Client: A lone aspartate, right beside a lysine, stands out in a largely helical site on a putative quinol monooxygenase from Aliamphritea. My binder is an antibody Fv.

The target sequence is: MAITRINQFQASSGNEENMQLFLLSLVPYISGSPGCISCEVLRNDDNPSQCIVLERWESKDAHRASVANFPQKDMHAAMVLFTTSPQGWYYSPVAEQAAI

The starting Fv is: VH: EVQLQQSGPELVQPGASVKISCKTSGYTYPLLIMHWVKQSHGKSLEWIGGIIPVISLPSYKQSFKDKATLTVDKSSSTAYMELNSLTSEDSAVYYCATGSGKYWGQGTLVTVSA VL: DILLTQSPAILSVSPGERVSFSCRASQSVGNWLHWFQQRINGSPRLLIEYATKLVSGIPSRFSGSGSGTDFTLTINSVESEDIADYYCQQTESTPYTFGSGTKLEIK

Predicted complex (target, then binder):
């Protein structure tokens, strides 16, 4: 069953563009991971220091496998770009909905 | 197979500069950060700093802020560390490392002749 | 900076003995404490990450324990190829720091 993963990021002062470029650099890896349907980096227009990475996966297990292959200590080292630790959650559609 | 290949040993005079290279190959995901580490003869390892290659953003341990300059050339997958104003205290083996400490270069010996 | 104090500086043991390496942090690093082996003329080799997690490919005779400020690396039954220097490293906060190391010798 397809699942949506939303990860939230808040840039530290002066790192708004750096954070955006860094998150964009992860897209080829995420998109190329087995079971990834889509990956998009979105900026909050009302607060440009805030971004999300919106991911669609065939399953939660596919997303967990992608994370397990990722170098977590080096990701932690990049935290200078963020004010707080990034947070993320899984979302399921409430019901089938019309496309726009 | 992930490999970090560093440039060869350097014998230099005090006051000179040296630029050490670290070429990566075999990665299947983006290189998040390249770390540089100093090891003086018979001593422990000392973290110099790291660079985030995609944005060319370096960070340094304060004691190395005026000594080392970290750069990258993304087209050749090569990271560089330049050490300036060399003294005998800069004589050491220098390592590049990535993959959360799983991958290390072979080390580059820098010898500053008195 | 977070100081990592390793003790003792030298461990001298017979083959087959159990040996433990101590690392104490000057402030809590949670579980962001990692152990490296460095043989003569070699690059550091990651053995244990996050205090207790054995790295793939490392022999099971190696184990790690501890959290916060006090950490231990243990070799159940020392083998001759274990002759090396052993370093702890913290990555909780920059600047990342290494301990002064413990040299393992075989009698």
């Amino acid at each position: 069953m397809a699942i949506t993963r939303i990860n939230q990021f808040q840039a530290s002062s002066g790192n708004e563009e750096n954070m955006q470029l860094f998150l964009l650099s992860l897209v080829p890896y995420i998109s190329g991971s087995p079971g990834c349907i889509s990956c998009e980096v979105l900026r909050n227009d009302d607060n440009p220091s805030q971004c999300i990475v919106l991911e669609r996966w065939e399953s939660k297990d596919a997303h967990r496998a992608s994370v397990a292959n990722f170098p977590q200590k080096d990701m932690h080292a990049a935290m200078v770009l963020f004010t707080t630790s990034p947070q993320g959650w899984y979302y399921s559609p409430v019901a089938e909905q019309a496309a726009i | 197979e992930v490999q970090l290949q560093q440039s060869g040993p350097e014998l230099v005079q005090p006051g000179a500069s040296v630029k050490i290279s670290c070429k990566t190959s075999g990665y299947t995901y983006p290189l998040l950060i390249m770390h540089w580490v100093k090891q003086s003869h018979g001593k422990s390892l000392e973290w110099i700093g790291g660079i985030i290659p995609v944005i060319s953003l370096p960070s340094y341990k304060q004691s190395f802020k005026d000594k080392a300059t970290l750069t990258v050339d993304k087209s050749s997958s090569t990271a560089y560390m330049e050490l300036n104003s060399l003294t005998s205290e800069d004589s050491a083996v220098y390592y590049c490392a990535t993959g959360s400490g799983k991958y290390w270069g072979q080390g580059t010996l820098v010898t500053v002749s008195a | 900076d977070i100081l990592l104090t390793q003790s003792p500086a030298i461990l001298s043991v017979s083959p087959g003995e159990r040996v433990s390496f101590s690392c104490r942090a000057s402030q809590s690093v949670g579980n962001w404490l990692h152990w490296f082996q460095q043989r003569i003329n070699g690059s550091p080799r990651l053995l244990i990450e996050y205090a207790t997690k054995l790295v793939s490919g490392i022999p099971s005779r190696f184990s790690g324990s501890g959290s916060g400020t006090d950490f231990t690396l243990t070799i159940n039954s020392v083998e001759s190829e274990d002759i090396a220097d052993y370093y702890c490293q913290q990555t909780e906060s920059t600047p990342y720091t290494f301990g002064s190391g413990t040299k393992l010798e075989i009698k």

Consultant: Every structure and binding outcome here comes from computation, not measurement. H: and L: mark the antibody's heavy and light chains, target residues have no prefix, and numbering is sequential along each chain.

That aspartate, D74, hydrogen-bonds with H:H35 and with H:G99 and H:S100 of CDR-H3. Its neighbour K73 forms a salt bridge with L:E49 amid light-chain aromatic rings. CDR-H1 and CDR-H2 cover a mostly nonpolar surface around F22.

Client: What is the net effect of H:I55V on binding?

Consultant: A predicted net gain, so this design becomes the parent sequence, against which edits are judged. In CDR-H2, isoleucine rests against N18, L21 and L81. Valine, a carbon shorter, keeps N18 and L21 but gives up L81. The contacts alone don't explain the gain.

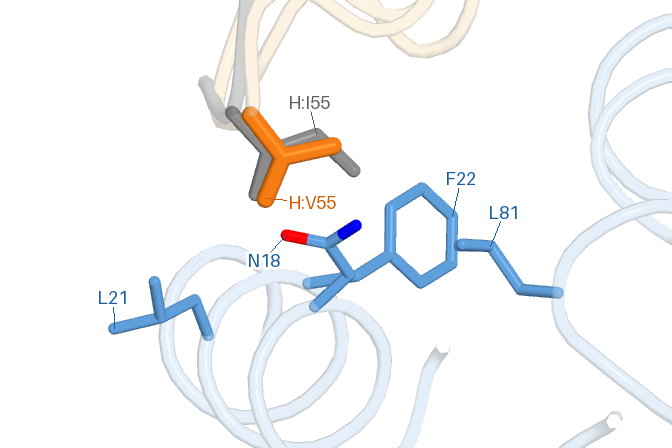
H:I55V near N18, L21, F22 and L81, with the old side chain gray, the new one orange and target residues blue. The close-ups each come from a single predicted structure, whose polar contacts are dashed; the description keeps to bonds found in a majority of the models.

Client: Does the H:H35A design bind less well than the parent sequence?

Consultant: Yes, it is predicted to bind less well, so histidine stays. In the parent sequence this CDR-H1 residue only grazes D74 and A77, and alanine has no lasting contact at all. Removing the ring may leave a gap beside D74.

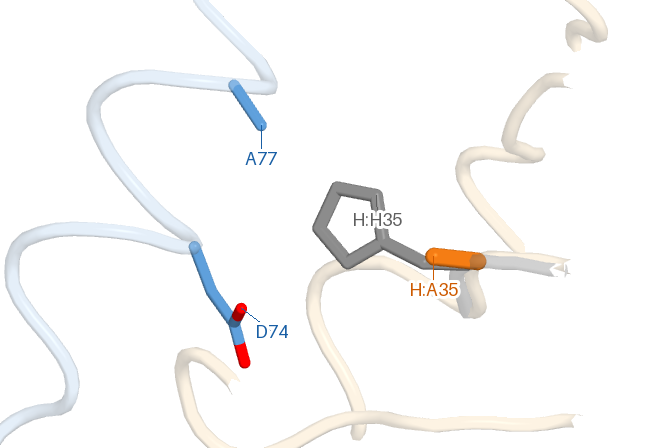
H:H35A beside D74 and A77.

Client: Predict the outcome of H:S100R on complex formation.

Consultant: It is predicted to be strongly disfavoured, and the edit is dropped. The serine's backbone hydrogen-bonds to K73 and D74, while its hydroxyl bonds to their backbone. With arginine, no reliable bound arrangement emerges. A long, positive side chain probably cannot fit where the main chains approach so closely.

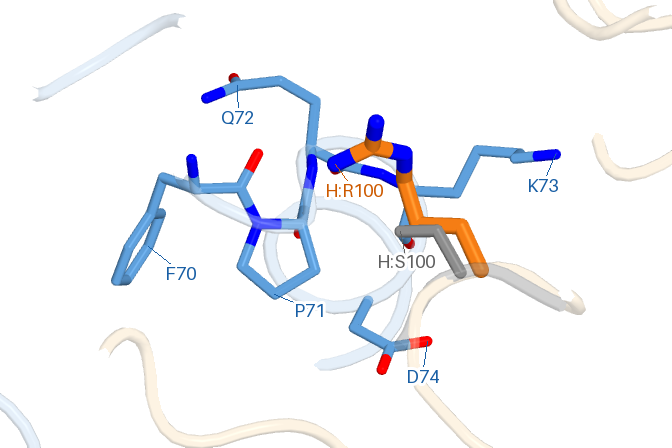
H:S100R laid onto the earlier design's pose, with target residues F70 to D74.

Client: With H:I33H and H:H35K, does the binder become less sticky toward the target?

Consultant: Yes, far less sticky in the prediction, and neither edit is kept. H:I33 lies against D74 and A77, which H:H35 brushes, but the new design cannot be placed with confidence. Lysine near an aspartate sounds attractive, yet burying polar groups is costly unless the geometry suits them. Either edit could be responsible.

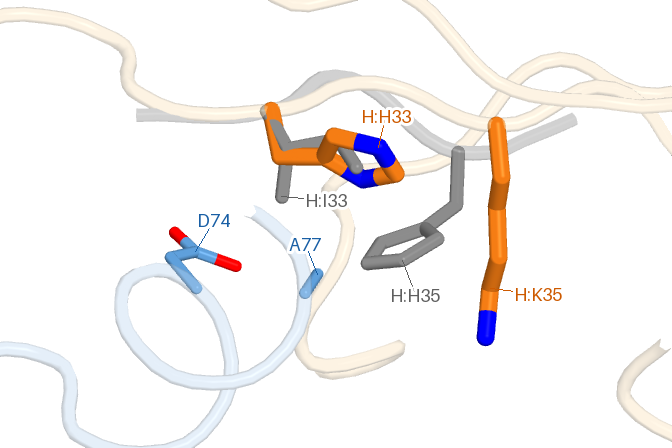
H:I33H and H:H35K with D74 and A77.

Client: What's the effect of H:I33T on binding?

Consultant: Negative, and the predicted loss is large, so isoleucine stays. Its fit against D74 and A77 gives way to an uncertain pose. Threonine is similarly branched but smaller and polar, which suggests this spot needs nonpolar bulk.

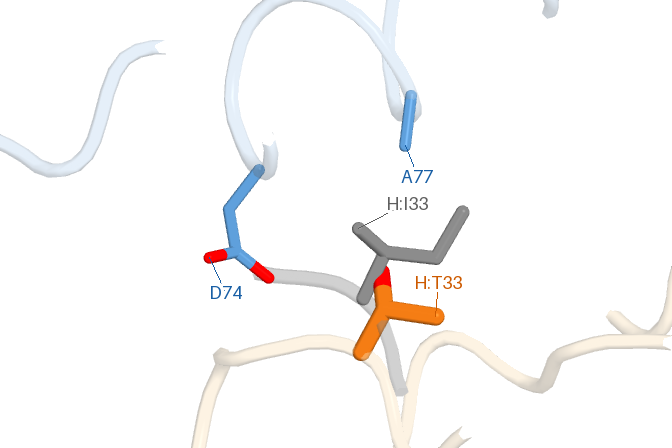
H:I33T next to D74 and A77.

Client: What is the net effect of H:L32S with H:L57H?

Consultant: A large net loss in predicted binding, so both are discarded. H:L32 in CDR-H1 nestles among F22, F70, P71, D74 and M75, whereas H:L57 in CDR-H2 skims N15, N18, V80 and L81. The new design has no dependable pose. Serine would fill that greasy hollow poorly, though its effect isn't separated from the histidine's.

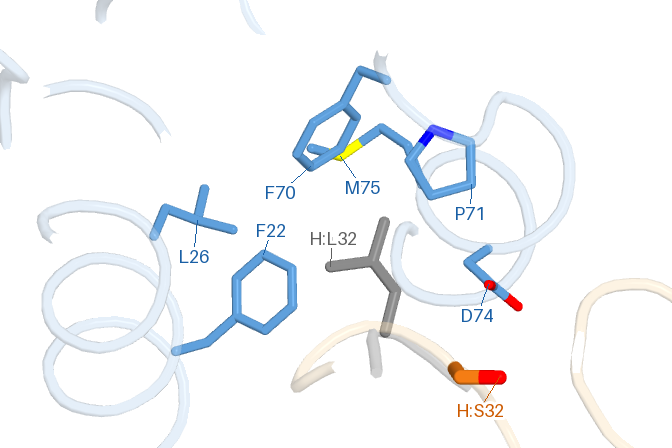
H:L32S among F22, L26, F70, P71, D74 and M75.

Client: Does the design with H:T28L and L:H34W bind less well?

Consultant: Yes, less well as modelled, and the parent sequence stands. Neither residue at H:28 steadily contacts the target. In CDR-L1, tryptophan meets K73 as histidine does, but the lysine changes partners. It gains a hydrogen bond with L:Q89 and contact with L:T91, while losing the L:E49 salt bridge, the H:S100 backbone bond and contact with L:Y50. The larger ring plausibly displaces it, although H:T28L may also matter.

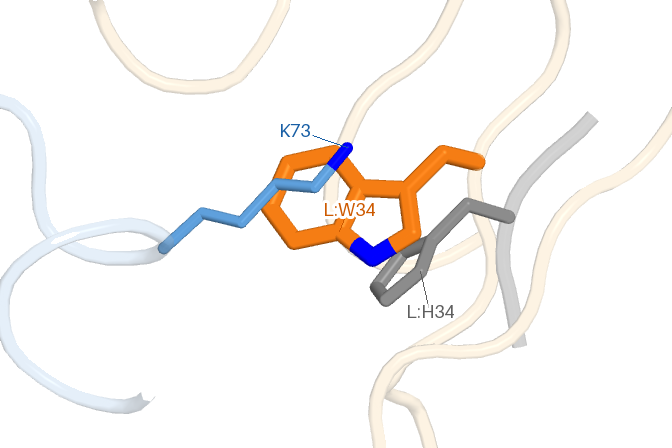
L:H34W beside K73.

Client: What do you predict for complex formation with H:G99L and L:T91P?

Consultant: It is predicted to be disfavoured, so neither carries forward. Glycine's backbone bond to D74 disappears, and leucine merely brushes K73. In CDR-L3, threonine lightly touches K73 and H76, proline only H76. The H:S100 hydroxyl also loses its bonds to the target backbone, and L:Y96 leaves A77. Added bulk or proline's rigidity could be reshaping these loops.

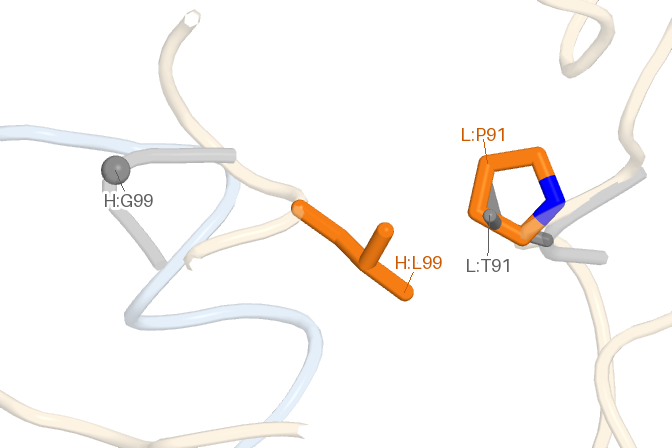
H:G99L and L:T91P, with the old binder laid onto the new pose and no target residue near enough to draw.

Client: Do H:I52M and H:V54F make the binder less sticky?

Consultant: Yes, it is expected to be much less sticky, and both are dropped. In CDR-H2, H:I52 touches F22, A78 and L81, but methionine retains only A78. H:V54 touches F22 and S25, but phenylalanine retains only S25. H:V55 picks up F22, while D74 trades its bonds with H:T98 and H:G99 for the H:I33 backbone. Both replacements are hydrophobic, so shape seems to be the problem.

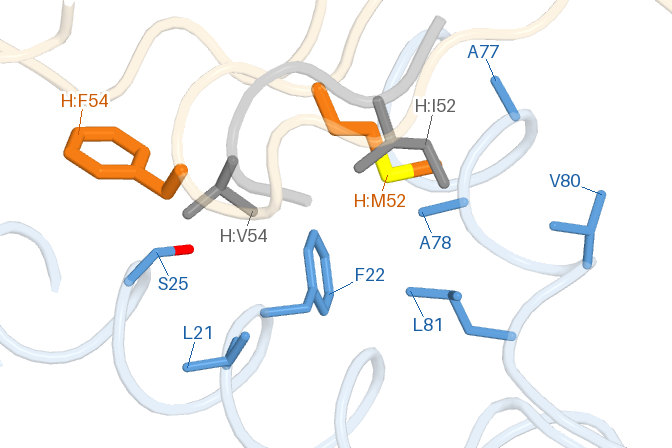
H:I52M and H:V54F with L21, F22, S25, A78 and L81.

Client: What's the effect of H:T28S with H:S100R?

Consultant: Negative, heavily so in the prediction, and neither is adopted. H:T28 has no steady contact to lose, while H:S100 bonds to K73 and D74. Again no trustworthy pose emerges. Arginine alone does the same, so this shows only that H:T28S doesn't rescue it.

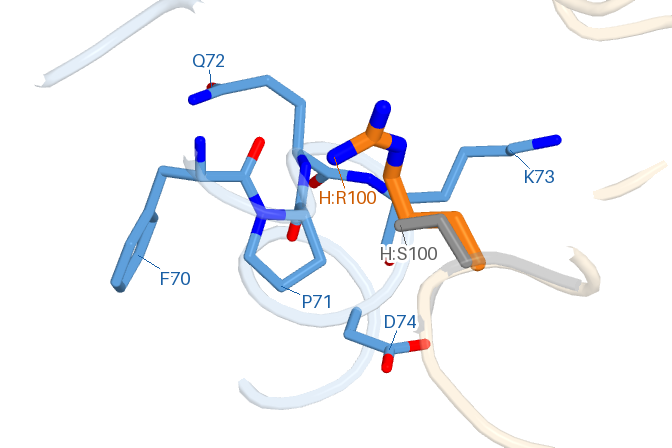
H:S100R from this design, overlaid on the earlier pose near F70 to D74.

Client: What is the net effect of H:P30K with H:I33R?

Consultant: A large computed loss in binding, leaving the parent sequence unchanged. These CDR-H1 residues lean on the target, H:P30 on L26 and H:I33 on D74 and A77, and the edited antibody finds no convincing placement. The edits aren't separated, but arginine joins histidine and threonine as a polar replacement at H:33 in a design that fares badly.

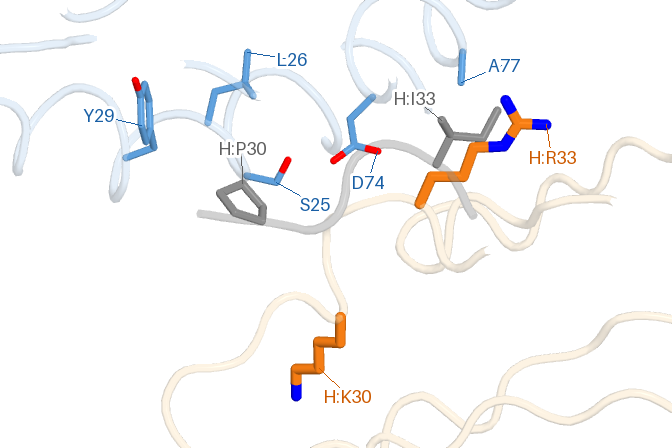
H:P30K and H:I33R with S25, L26, Y29, D74 and A77.

Client: Does the design with H:P30Y and H:L32R bind less well?

Consultant: Yes, far less well by prediction, so both are set aside. Proline's contact with L26 and leucine's seat between F22, F70 and M75 give way to an unresolved complex. Burying a charge there would probably be expensive, and replacing proline may also loosen the loop.

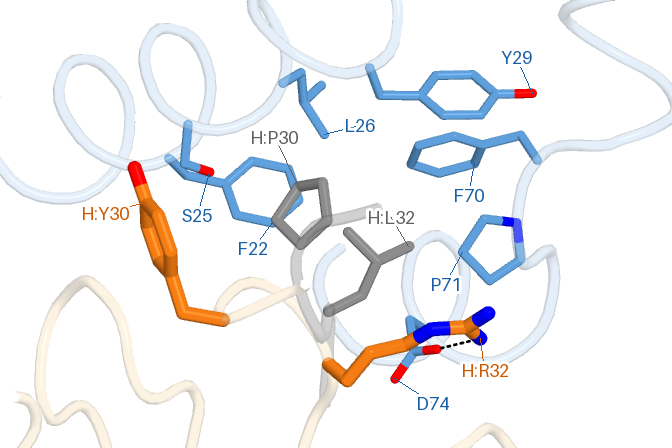
H:P30Y and H:L32R near F22, L26, Y29, F70 and P71.

Client: Predict how H:H35Q affects complex formation.

Consultant: It is predicted to be disfavoured, and histidine remains. Glutamine loses the light touch on D74 and A77. The H:T98 bond to D74 goes too, as do the H:S100 hydroxyl's bonds to the K73 and D74 backbone. Taken with alanine, this suggests the ring supports the surroundings of D74 in a way polarity alone cannot.

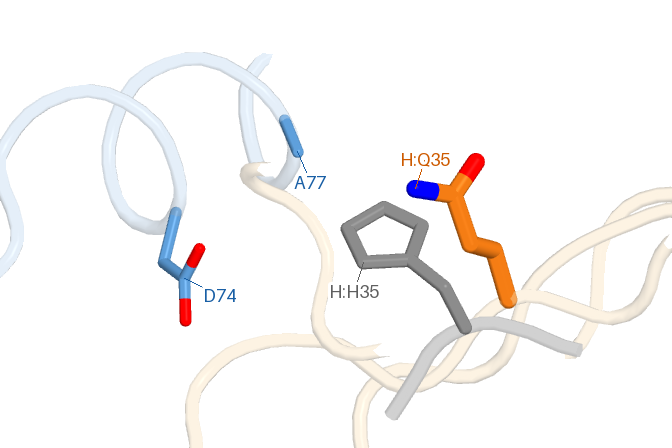
H:H35Q beside D74 and A77.

Client: With H:Y27F and L:Y96Q, does the binder become less sticky?

Consultant: No, it is predicted to become stickier, and this is now the parent sequence. H:Y27 in CDR-H1 grazes P71 and D74, while phenylalanine, lacking the hydroxyl, makes no persistent contact. L:Y96 in CDR-L3 presses on A77, which glutamine scarcely reaches. These reduced contacts don't explain the improvement, and neither edit can be credited alone.

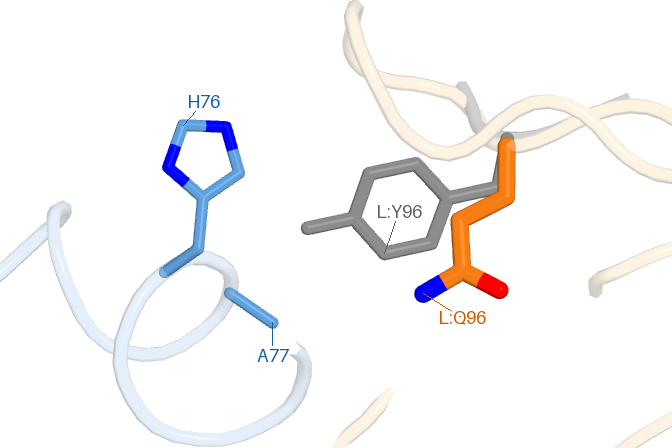
L:Y96Q near H76 and A77.

Client: What's the effect of H:V55D with H:S100M?

Consultant: Negative, by a wide predicted margin, so neither stays. H:V55 sits against N18 and L21, and H:S100 now bonds to P71 as well as K73 and D74. The edited complex is too uncertain to read. Aspartate would put charge against L21, and methionine may crowd CDR-H3, as suspected for arginine.

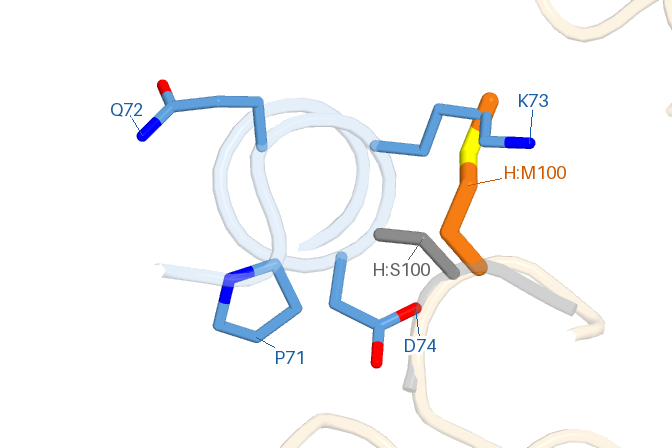
H:S100M laid onto the earlier design's pose, with P71, Q72, K73 and D74.

Client: What is the net effect of H:L57F with H:S100G?

Consultant: A net gain in predicted binding, and both enter the parent sequence. Where leucine only skims the surface, phenylalanine settles against N15, V80 and L81. Glycine gives up serine's hydroxyl bonds and packing but keeps the backbone bonds to K73 and D74, and L:Y50 gains a bond to the K73 backbone. Either edit may drive the gain, but smallness appears to matter more at H:100 than the hydroxyl.

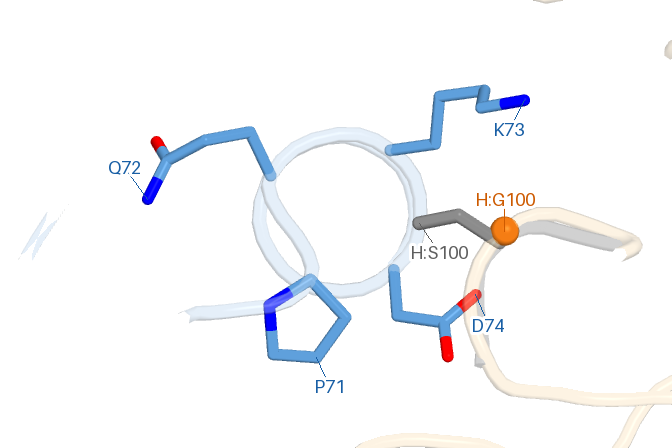
H:S100G with P71, Q72, K73 and D74.

Client: Does the design with H:Y29V and H:P30G bind less well?

Consultant: Yes, it is modelled to bind far less well, and neither edit is retained. H:Y29 lies against the target's Y29 and P71, and H:P30 also meets the target's Y29. Neither replacement holds a contact, and D74 loses its bonds with H:T98 and H:G99. A less bulky, floppier CDR-H1 may unsettle the neighbouring loop.

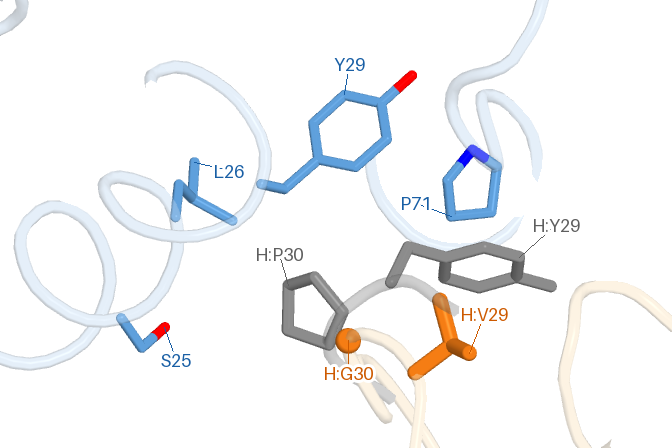
H:Y29V and H:P30G with the target's S25, L26, Y29 and P71.

Client: Which design comes out best overall?

Consultant: The one carrying H:Y27F, H:I55V, H:L57F, H:S100G and L:Y96Q. It is predicted to bind far better than the start, with a confidently modelled interface.

Its sequence is: VH: EVQLQQSGPELVQPGASVKISCKTSGFTYPLLIMHWVKQSHGKSLEWIGGIIPVVSFPSYKQSFKDKATLTVDKSSSTAYMELNSLTSEDSAVYYCATGGGKYWGQGTLVTVSA VL: DILLTQSPAILSVSPGERVSFSCRASQSVGNWLHWFQQRINGSPRLLIEYATKLVSGIPSRFSGSGSGTDFTLTINSVESEDIADYYCQQTESTPQTFGSGTKLEIK

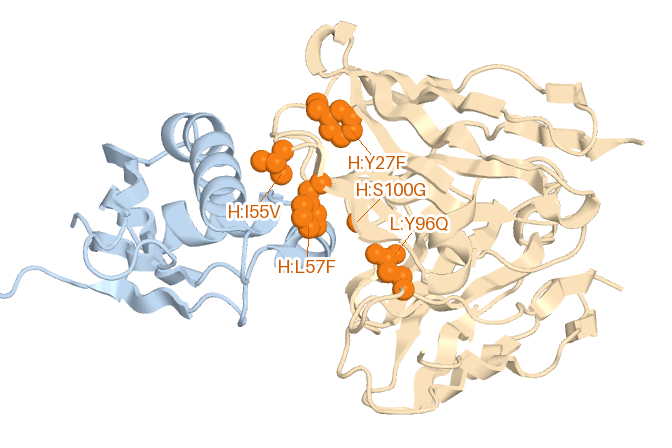
The whole final complex, with the target pale blue, the binder pale orange and side chains that differ from the start as orange spheres.

Client: So what does this target want from a binder?

Consultant: The predictions favour a close backbone approach to K73 and D74, with glycine at H:99 and a small residue, glycine or serine, at H:100. H:T98 bonds to D74, and histidine is preferred nearby at H:35. K73 pairs with L:E49, flanked by L:W32, L:H34 and L:Y50, while the CDR-L3 backbone bonds to H76.

Around that polar centre, they favour closely fitted nonpolar side chains: leucine at H:32, isoleucine at H:33 and H:52, and valine at H:54 and H:55. The best design also sets phenylalanine at H:57 against V80 and L81, and keeps tyrosine and proline at H:29 and H:30 against the target's Y29.

They argue most directly against arginine at H:100, threonine at H:33, and alanine or glutamine at H:35. With less certainty, because those edits come in pairs, they discourage polar or charged groups on the nonpolar patch, trimming H:29 and H:30, and reshaping or enlarging the side chains at H:52, H:54, H:99 and L:34.